User: Which surface does this nanobody cover on its target, a Marinimicrobia protein containing a ribosomal RNA adenine methylase transferase N-terminal domain?

Target: MIFWLIEQLDFWSDAYIMMQREVAERLIADVGTKQYGRISVVTSVYLKKKICLNIPPEVFYPKPKVRSSLVKFTKRTKSIVRDAEFVKFNNLVRTAFSMRRKMIKNTLAGYDFSSEVKNSIDFTRRPETISPKEFAFLTKSIL

Starting nanobody: EVQLVESGGGVVQPGGSLRLSCVASRIDVSDSILAWYRQTPGNQRDWLATIYDQNKNTYADSVKGRFTVSRDNAKNTVYLQMNSLRPEDTALYYCRDLLYDYWGQGTLVTVSS

Folding the sequences together gives this model.
């Protein structure tokens, strides 16, 4: 669903989606946190995301076993990752998170990067410490 | 389009200090990645530092410990604090946005007696 919203950016302004709390937490997770991952990164370059409401289970019938959250999505006015760059960006982020505990110098070893990004980004860092804009910079720097 | 305007260059004696500013427009500096470069005549621009957040910034070995970068989001400005300046630091200093590949006009720093 979220990737479908990204594909349809021209057709909506705000979206409110109810989901399991754990899914919402991964979507809004900040860099450096345990929940931060590929979906946090990829969605953040196109969307602003906010938990608006944690929904008490007693508002449902029958009462669910899991907690729910309402997430508001708004479009970023300007995305640092263009449509033509999306596949490279998504693949790079997926590769970096394939071994979450590994340094990106190891997981991204199959890529060639410009000297500028190699000077600027410490490749001994693990993917959970790399911000969405840093992943965008890596993508733009693939040779 | 992104615009970057450097300022703060000038003449300073060896051992002195100088702070350069780079004011950005049409982007928020907090949403981008900016870097400082310098260039001497006849040479390529040398990377000096990359600005992320206060605790994630990176520096070239030649300036590490002497130069510090910082960012003021309210003023949409990044800074290069240069301490313990040497004659070899004489150069034209540039601010660059690495995500959109925009350069400022440069500001001249001369270190001489």
């Amino acid at each position: 669903m979220i990737f479908w919203l990204i594909e349809q950016l021209d057709f909506w302004s705000d979206a409110y989606i109810m989901m399991q709390r754990e899914v919402a937490e991964r979507l809004i997770a900040d860099v450096g946190t345990k929940q931060y991952g590929r979906i946090s990164v990829v969605t953040s370059v196109y969307l602003k995301k906010k938990i608006c409401l944690n929904i008490p289970p007693e508002v449902f019938y029958p009462k669910p076993k899991v907690r729910s959250s309402l997430v508001k999505f708004t479009k970023r006015t300007k995305s640092i990752v263009r449509d033509a760059e999306f596949v490279k960006f998504n693949n790079l982020v997926r590769t970096a998170f394939s071994m979450r505990r590994k340094m990106i110098k190891n997981t991204l070893a199959g890529y060639d990067f410009s000297s500028e990004v190699k000077n600027s980004i410490d490749f001994t860092r693990r993917p959970e410490t790399i911000s969405p804009k840093e992943f965008a910079f890596l993508t733009k720097s693939i040779l | 389009e992104v615009q970057l305007v450097e300022s703060g260059g000038g003449v300073v004696q060896p051992g002195g200090s100088l702070r350069l500013s780079c004011v950005a427009s049409r982007i928020d500096v907090s949403d981008s990645i900016l870097a400082w470069y310098r260039q001497t005549p006849g040479n390529q621009r040398d990377w000096l530092a990359t600005i992320y957040d206060q605790n994630k910034n990176t520096y070239a070995d030649s300036v590490k410990g002497r130069f510090t970068v910082s960012r003021d989001n309210a003023k949409n400005t990044v800074y290069l604090q240069m301490n313990s300046l040497r004659p070899e630091d004489t150069a034209l200093y540039y601010c660059r946005d690495l995500l959109y590949d925009y350069w400022g006009q440069g500001t001249l720093v001369t270190v001489s007696s």

Reply: It covers the target's C-terminal helices and nearby loops, where Ile80 and Phe137 lie among charged residues such as Lys78, Arg125, Lys133 and Glu134. Numbering is sequential along each chain, not by an antibody scheme. All structures and binding changes here are computed, with no measurement to confirm them.

User: Is predicted binding enhanced by p.Leu99Lys in the binder's CDR3?

Reply: No, greatly diminished. Leu99 rests against target Ile80 and Phe137, whereas the mutant has no reliable placement. A charge probably suits this hydrophobic patch poorly.

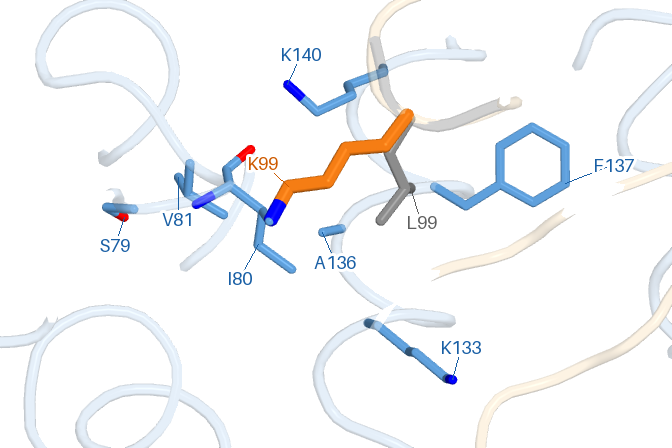
Binder p.Leu99Lys is overlaid on the earlier pose near target Ile80 and Phe137 (old side chain gray, new orange, target blue). Dashes in these pictures mark polar contacts in a single prediction; the text follows the consensus of the predictions, so the two can differ.

User: Is p.Ile33Thr in CDR1 predicted to strengthen or weaken binding?

Reply: To weaken it sharply. Ile33 lies against target Lys133, Glu134 and Phe137, and with threonine the pose becomes uncertain. The smaller, polar side chain may cover them inadequately.

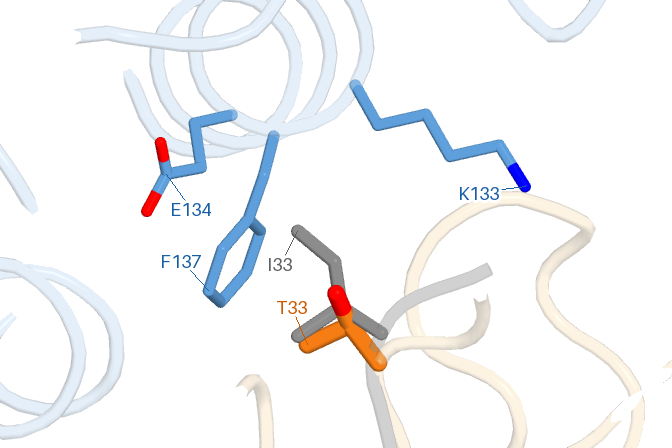
Binder p.Ile33Thr appears with target Lys133, Glu134 and Phe137.

User: Is the computed effect of p.Gln54Ser in CDR2 positive, negative or null?

Reply: Positive. Gln54 has no lasting contact, but serine's short hydroxyl side chain hydrogen-bonds to target Arg125 and Glu134. Binder Asp31 also gains a salt bridge to target Lys133, though some other contacts lapse. This mutant becomes the incumbent, the design to beat.

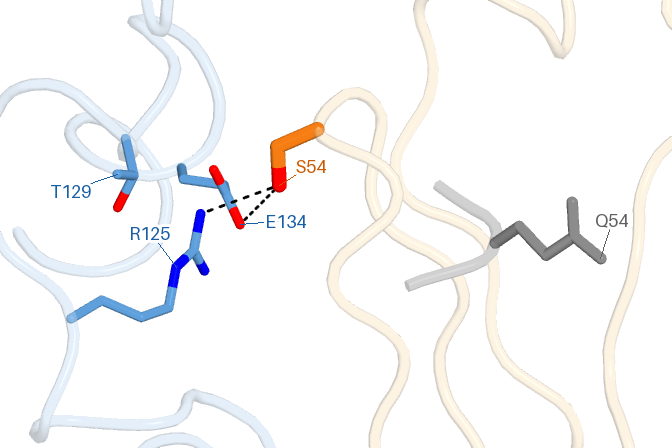
Binder p.Gln54Ser appears in the new pose with target Arg125 and Glu134.

User: Does p.Leu99Trp enhance modelled binding?

Reply: No, it falls steeply. The incumbent's Leu99 nestles against target Lys133 and Ala136, its backbone bonded to Lys140. Tryptophan yields no dependable pose, suggesting that shape matters alongside hydrophobicity.

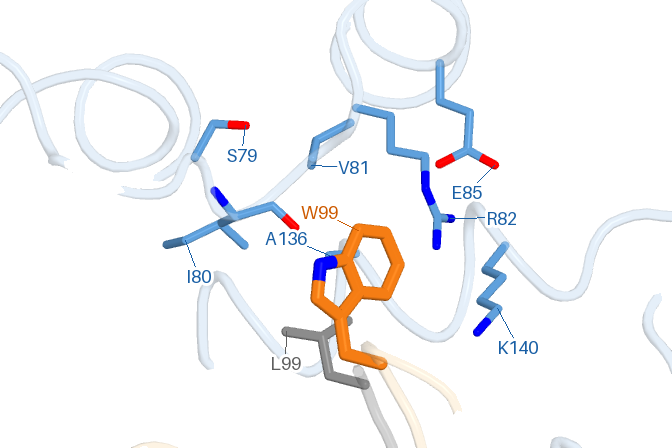
Binder p.Leu99Trp appears with target Ile80, Ala136 and Lys140.

User: Should p.Asp31Glu, p.Leu99Phe and p.Tyr100Lys together strengthen or weaken binding?

Reply: They are predicted to weaken it greatly, leaving the pose unresolved. Asp31's salt bridge and Leu99's fit are at stake, and lysine at 100 might repel target Lys78, which Tyr100 touches. No single replacement can be blamed.

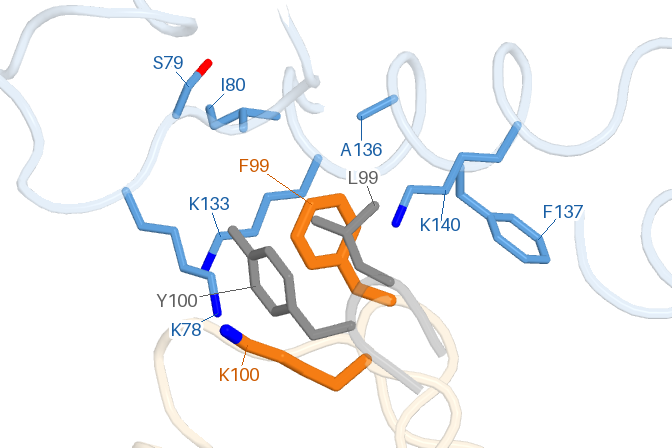
Binder p.Leu99Phe and p.Tyr100Lys appear with target Lys78, Ile80 and Phe137.

User: What is the predicted effect of p.Asp31Gln, p.Ile33Glu and p.Tyr100Gln?

Reply: Strongly negative, with no trustworthy pose. The binder gives up the charge paired with target Lys133 and the ring against Lys78, and puts an acid near Glu134. Any of these could contribute.

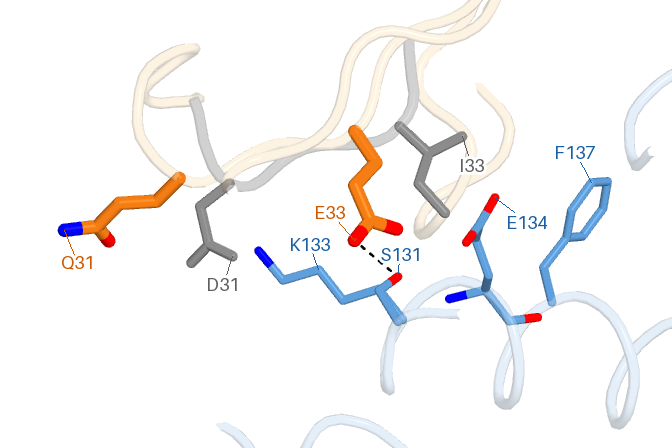
Binder p.Ile33Glu and p.Asp31Gln appear with target Lys133 and Glu134.

User: Is computed binding enhanced by p.Tyr100Asp?

Reply: No, essentially unaltered. Tyrosine's contact with target Lys78 becomes a salt bridge, apparently an even trade. The incumbent stays.

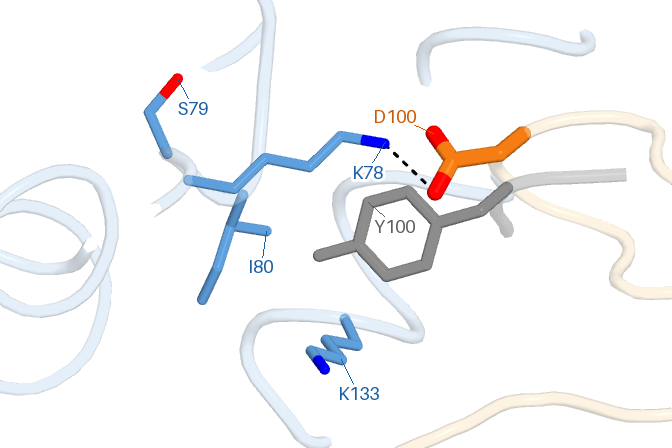
Binder p.Tyr100Asp appears with target Lys78 and Ile80.

User: Are p.Thr50Leu, p.Asp53Gln and p.Tyr100Trp predicted to strengthen or weaken binding?

Reply: To weaken it severely. In the incumbent, Thr50 grazes target Ser120, Asp53 hydrogen-bonds to Ser131 and Tyr100 meets Lys78. All three grow larger, but without a credible pose the cause stays open.

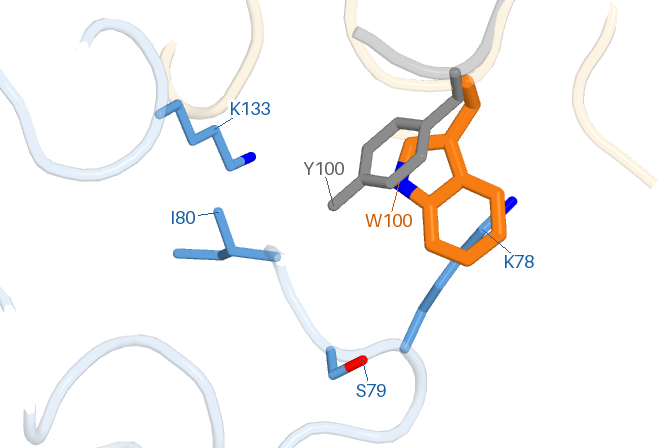
Binder p.Tyr100Trp is overlaid on the earlier pose near target Lys78 and Ile80.

User: How does p.Asp53Tyr affect predicted affinity?

Reply: Very negatively. Despite sitting near the like charge of target Glu134, Asp53 hydrogen-bonds to Ser131. Tyrosine merely leans on target Val31 and Ser131, while binder Asp31 and Ile33 each lose a contact with Lys133. The ring may displace its neighbours.

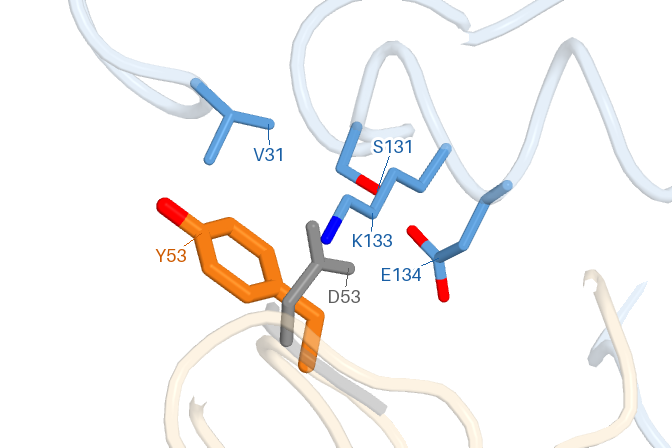
Binder p.Asp53Tyr appears with target Val31, Ser131 and Lys133.

User: Is modelled binding enhanced by p.Tyr52Thr in CDR2?

Reply: Yes, greatly. Tyr52 bonds to the backbone of target Ser120 and touches Ile121 and Glu134; threonine sits against Glu134 and hydrogen-bonds to it. Binder Ile33 regains target Phe137, and Thr50 its bond to Ser120, although Tyr37, Trp47 and Thr58 lose contacts. The smaller residue perhaps lets the loops settle better. This is the new incumbent.

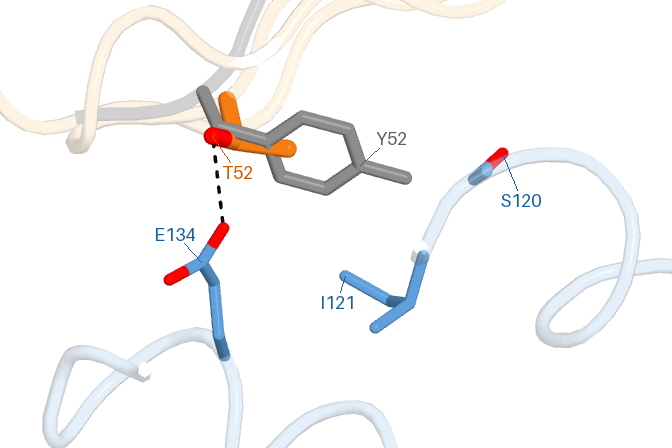
Binder p.Tyr52Thr appears with target Ser120, Ile121 and Glu134.

User: Should p.Lys56Ser, p.Asn57Leu and p.Tyr100Asp strengthen or weaken binding?

Reply: They are predicted to strengthen it, and all three carry forward. Ser56 hydrogen-bonds to target Arg125, where lysine placed a like charge. Position 57 makes no persistent contact either way, and Asp100 pairs with target Lys78. Since p.Tyr100Asp alone was neutral earlier, Ser56 is a plausible but unproven contributor.

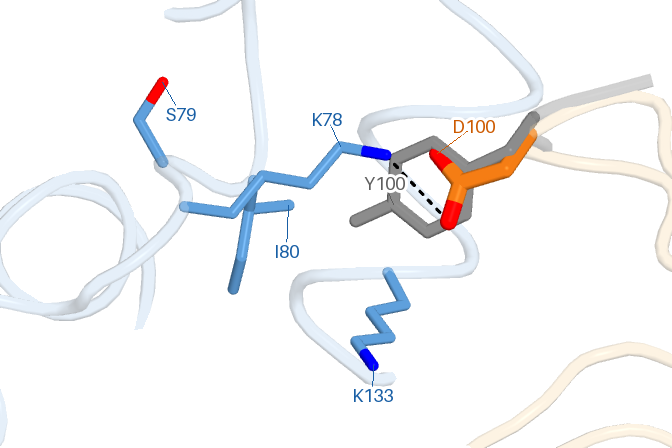
Binder p.Tyr100Asp appears with target Lys78 and Ile80.

User: Is the computed effect of p.Asp53Glu, p.Thr58Gln and p.Arg96His positive, negative or null?

Reply: Strongly negative. Glu53 keeps the bond to target Ser131 and reaches Lys133. However, Gln58 only rests on target Asn119 and Ser120, losing threonine's bond to the Asn119 backbone, and His96 forfeits arginine's salt bridge with Glu116. Those losses may outweigh the added contacts.

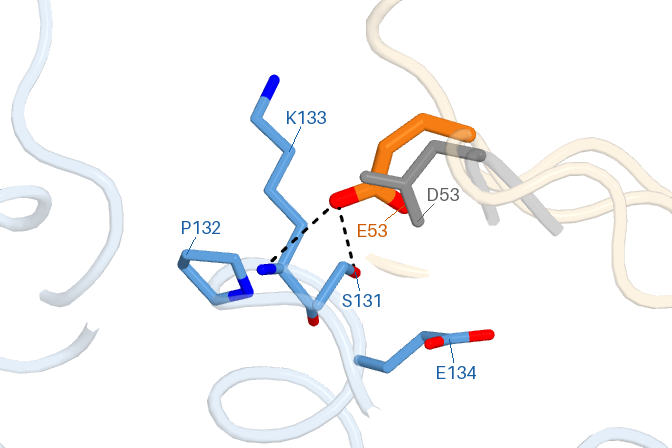
Binder p.Asp53Glu appears with target Ser131, Lys133 and Glu134.

User: Do p.Asp31Ser, p.Ser54Val and p.Asp100Trp enhance predicted binding?

Reply: No, it is essentially unaltered. Ser31 hydrogen-bonds to target Lys133 in place of the salt bridge, and Val54 loses serine's bonds to Arg125 and Glu134. Trp100 trades a salt bridge for packing against target Lys78 and Ile80. Gains and losses may cancel, and the incumbent stays.

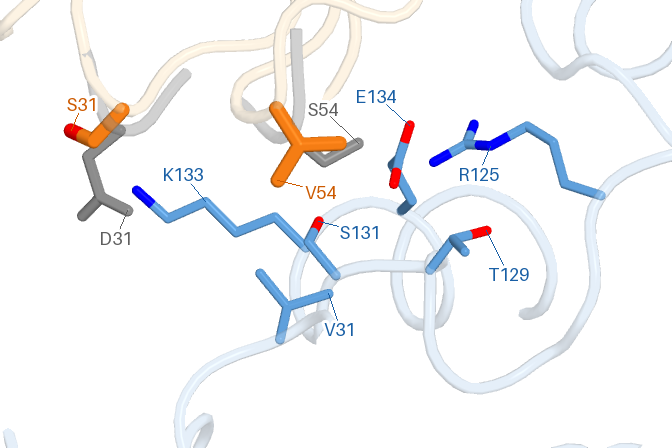
Binder p.Ser54Val and p.Asp31Ser appear with target Arg125, Lys133 and Glu134.

User: Is p.Tyr102Met in CDR3 predicted to strengthen or weaken binding?

Reply: Neither, so it is not kept. Tyr102 only brushes target Lys78 and methionine makes no regular contact, so little seems at stake.

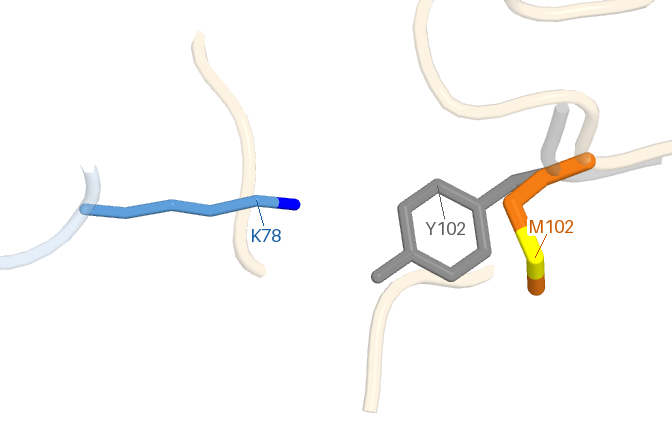
Binder p.Tyr102Met appears with target Lys78.

User: What is the modelled effect of p.Thr50Asp, p.Ser54Asn and p.Leu99Asp?

Reply: Heavily negative, with no convincing pose. Thr50 and Ser54 both supply hydrogen bonds in the incumbent, and Leu99 covers target Ala136 and Phe137. A charge at 99 is suspect, as with lysine, but is not isolated here.

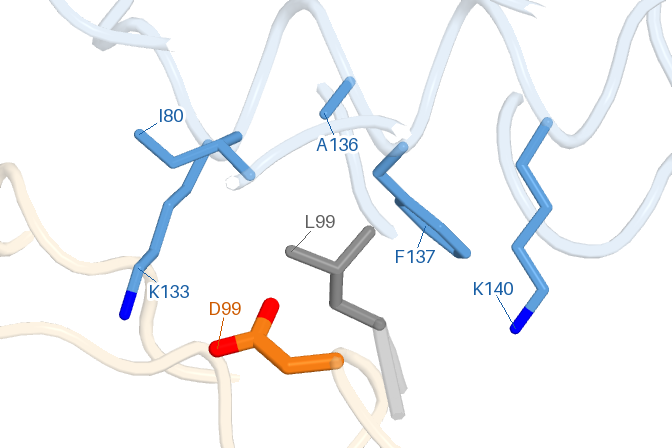
Binder p.Leu99Asp is overlaid on the earlier pose near target Ala136 and Phe137.

User: Is predicted binding enhanced by p.Thr50Leu, p.Asp53Ala and p.Ser54Asn?

Reply: No, much diminished. Leu50 and Ala53 lose the hydrogen bonds to target Ser120 and Ser131. Asn54 turns from target Arg125 and Glu134 toward Val31 and the Thr129 backbone, and binder Thr52 loses its bond to Glu134. The CDR2 polar network appears to unravel.

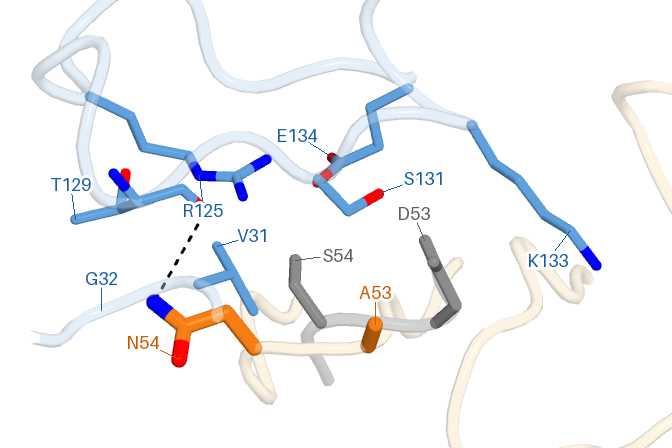
Binder p.Ser54Asn and p.Asp53Ala appear with target Arg125, Thr129, Ser131 and Glu134.

User: Should p.Leu98Asp in CDR3 strengthen or weaken binding?

Reply: Neither; predicted binding stays about the same, and the incumbent remains. Aspartate keeps leucine's contact with target Phe137 and backbone bond to Lys140, adding a hydrogen bond to Ser120. That may offset the lost hydrophobicity.

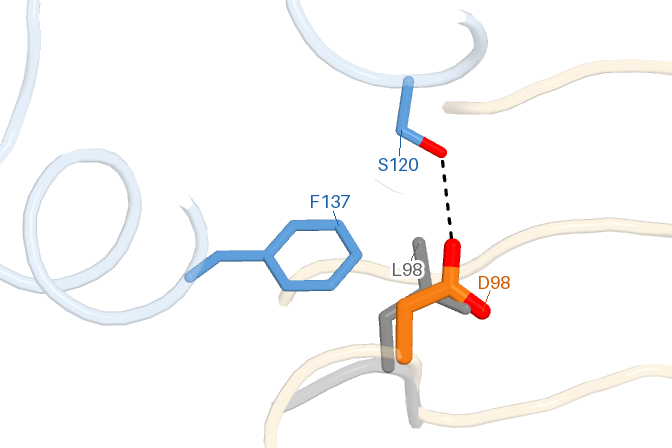
Binder p.Leu98Asp appears with target Ser120 and Phe137.

User: Which design comes out best?

Reply: The one carrying p.Tyr52Thr, p.Gln54Ser, p.Lys56Ser, p.Asn57Leu and p.Tyr100Asp. It is predicted to bind far better than the start, with a confidently modelled interface.

Its sequence is: EVQLVESGGGVVQPGGSLRLSCVASRIDVSDSILAWYRQTPGNQRDWLATITDSNSLTYADSVKGRFTVSRDNAKNTVYLQMNSLRPEDTALYYCRDLLDDYWGQGTLVTVSS

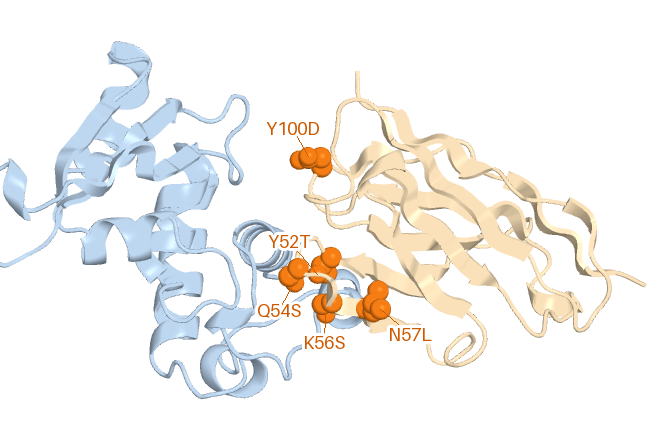
The whole complex shows the target in pale blue, the binder in pale orange and the changed side chains as orange spheres.

User: What does this target want from a binder?

Reply: The predictions favor medium-sized aliphatic side chains, Ile33 and Leu99, against the target's Lys133 and Phe137 surface. In CDR2 they favor short hydrogen-bonding residues: Thr52 and Ser54 for target Glu134, Ser54 and Ser56 for Arg125, Asp53 for Ser131, and Thr50 and Thr58 for Ser120 and Asn119. Binder Arg96, Asp31 and Asp100 supply salt bridges to target Glu116, Lys133 and Lys78, though the latter two seem replaceable. Support for positions 31, 50, 56, 58 and 96 comes only from contacts and combined replacements.

Binder positions 98, 100 and 102 tolerate some change. The predictions argue against charge or a large ring at 99, polar residues at 33, and bulky tyrosine at 52 or 53.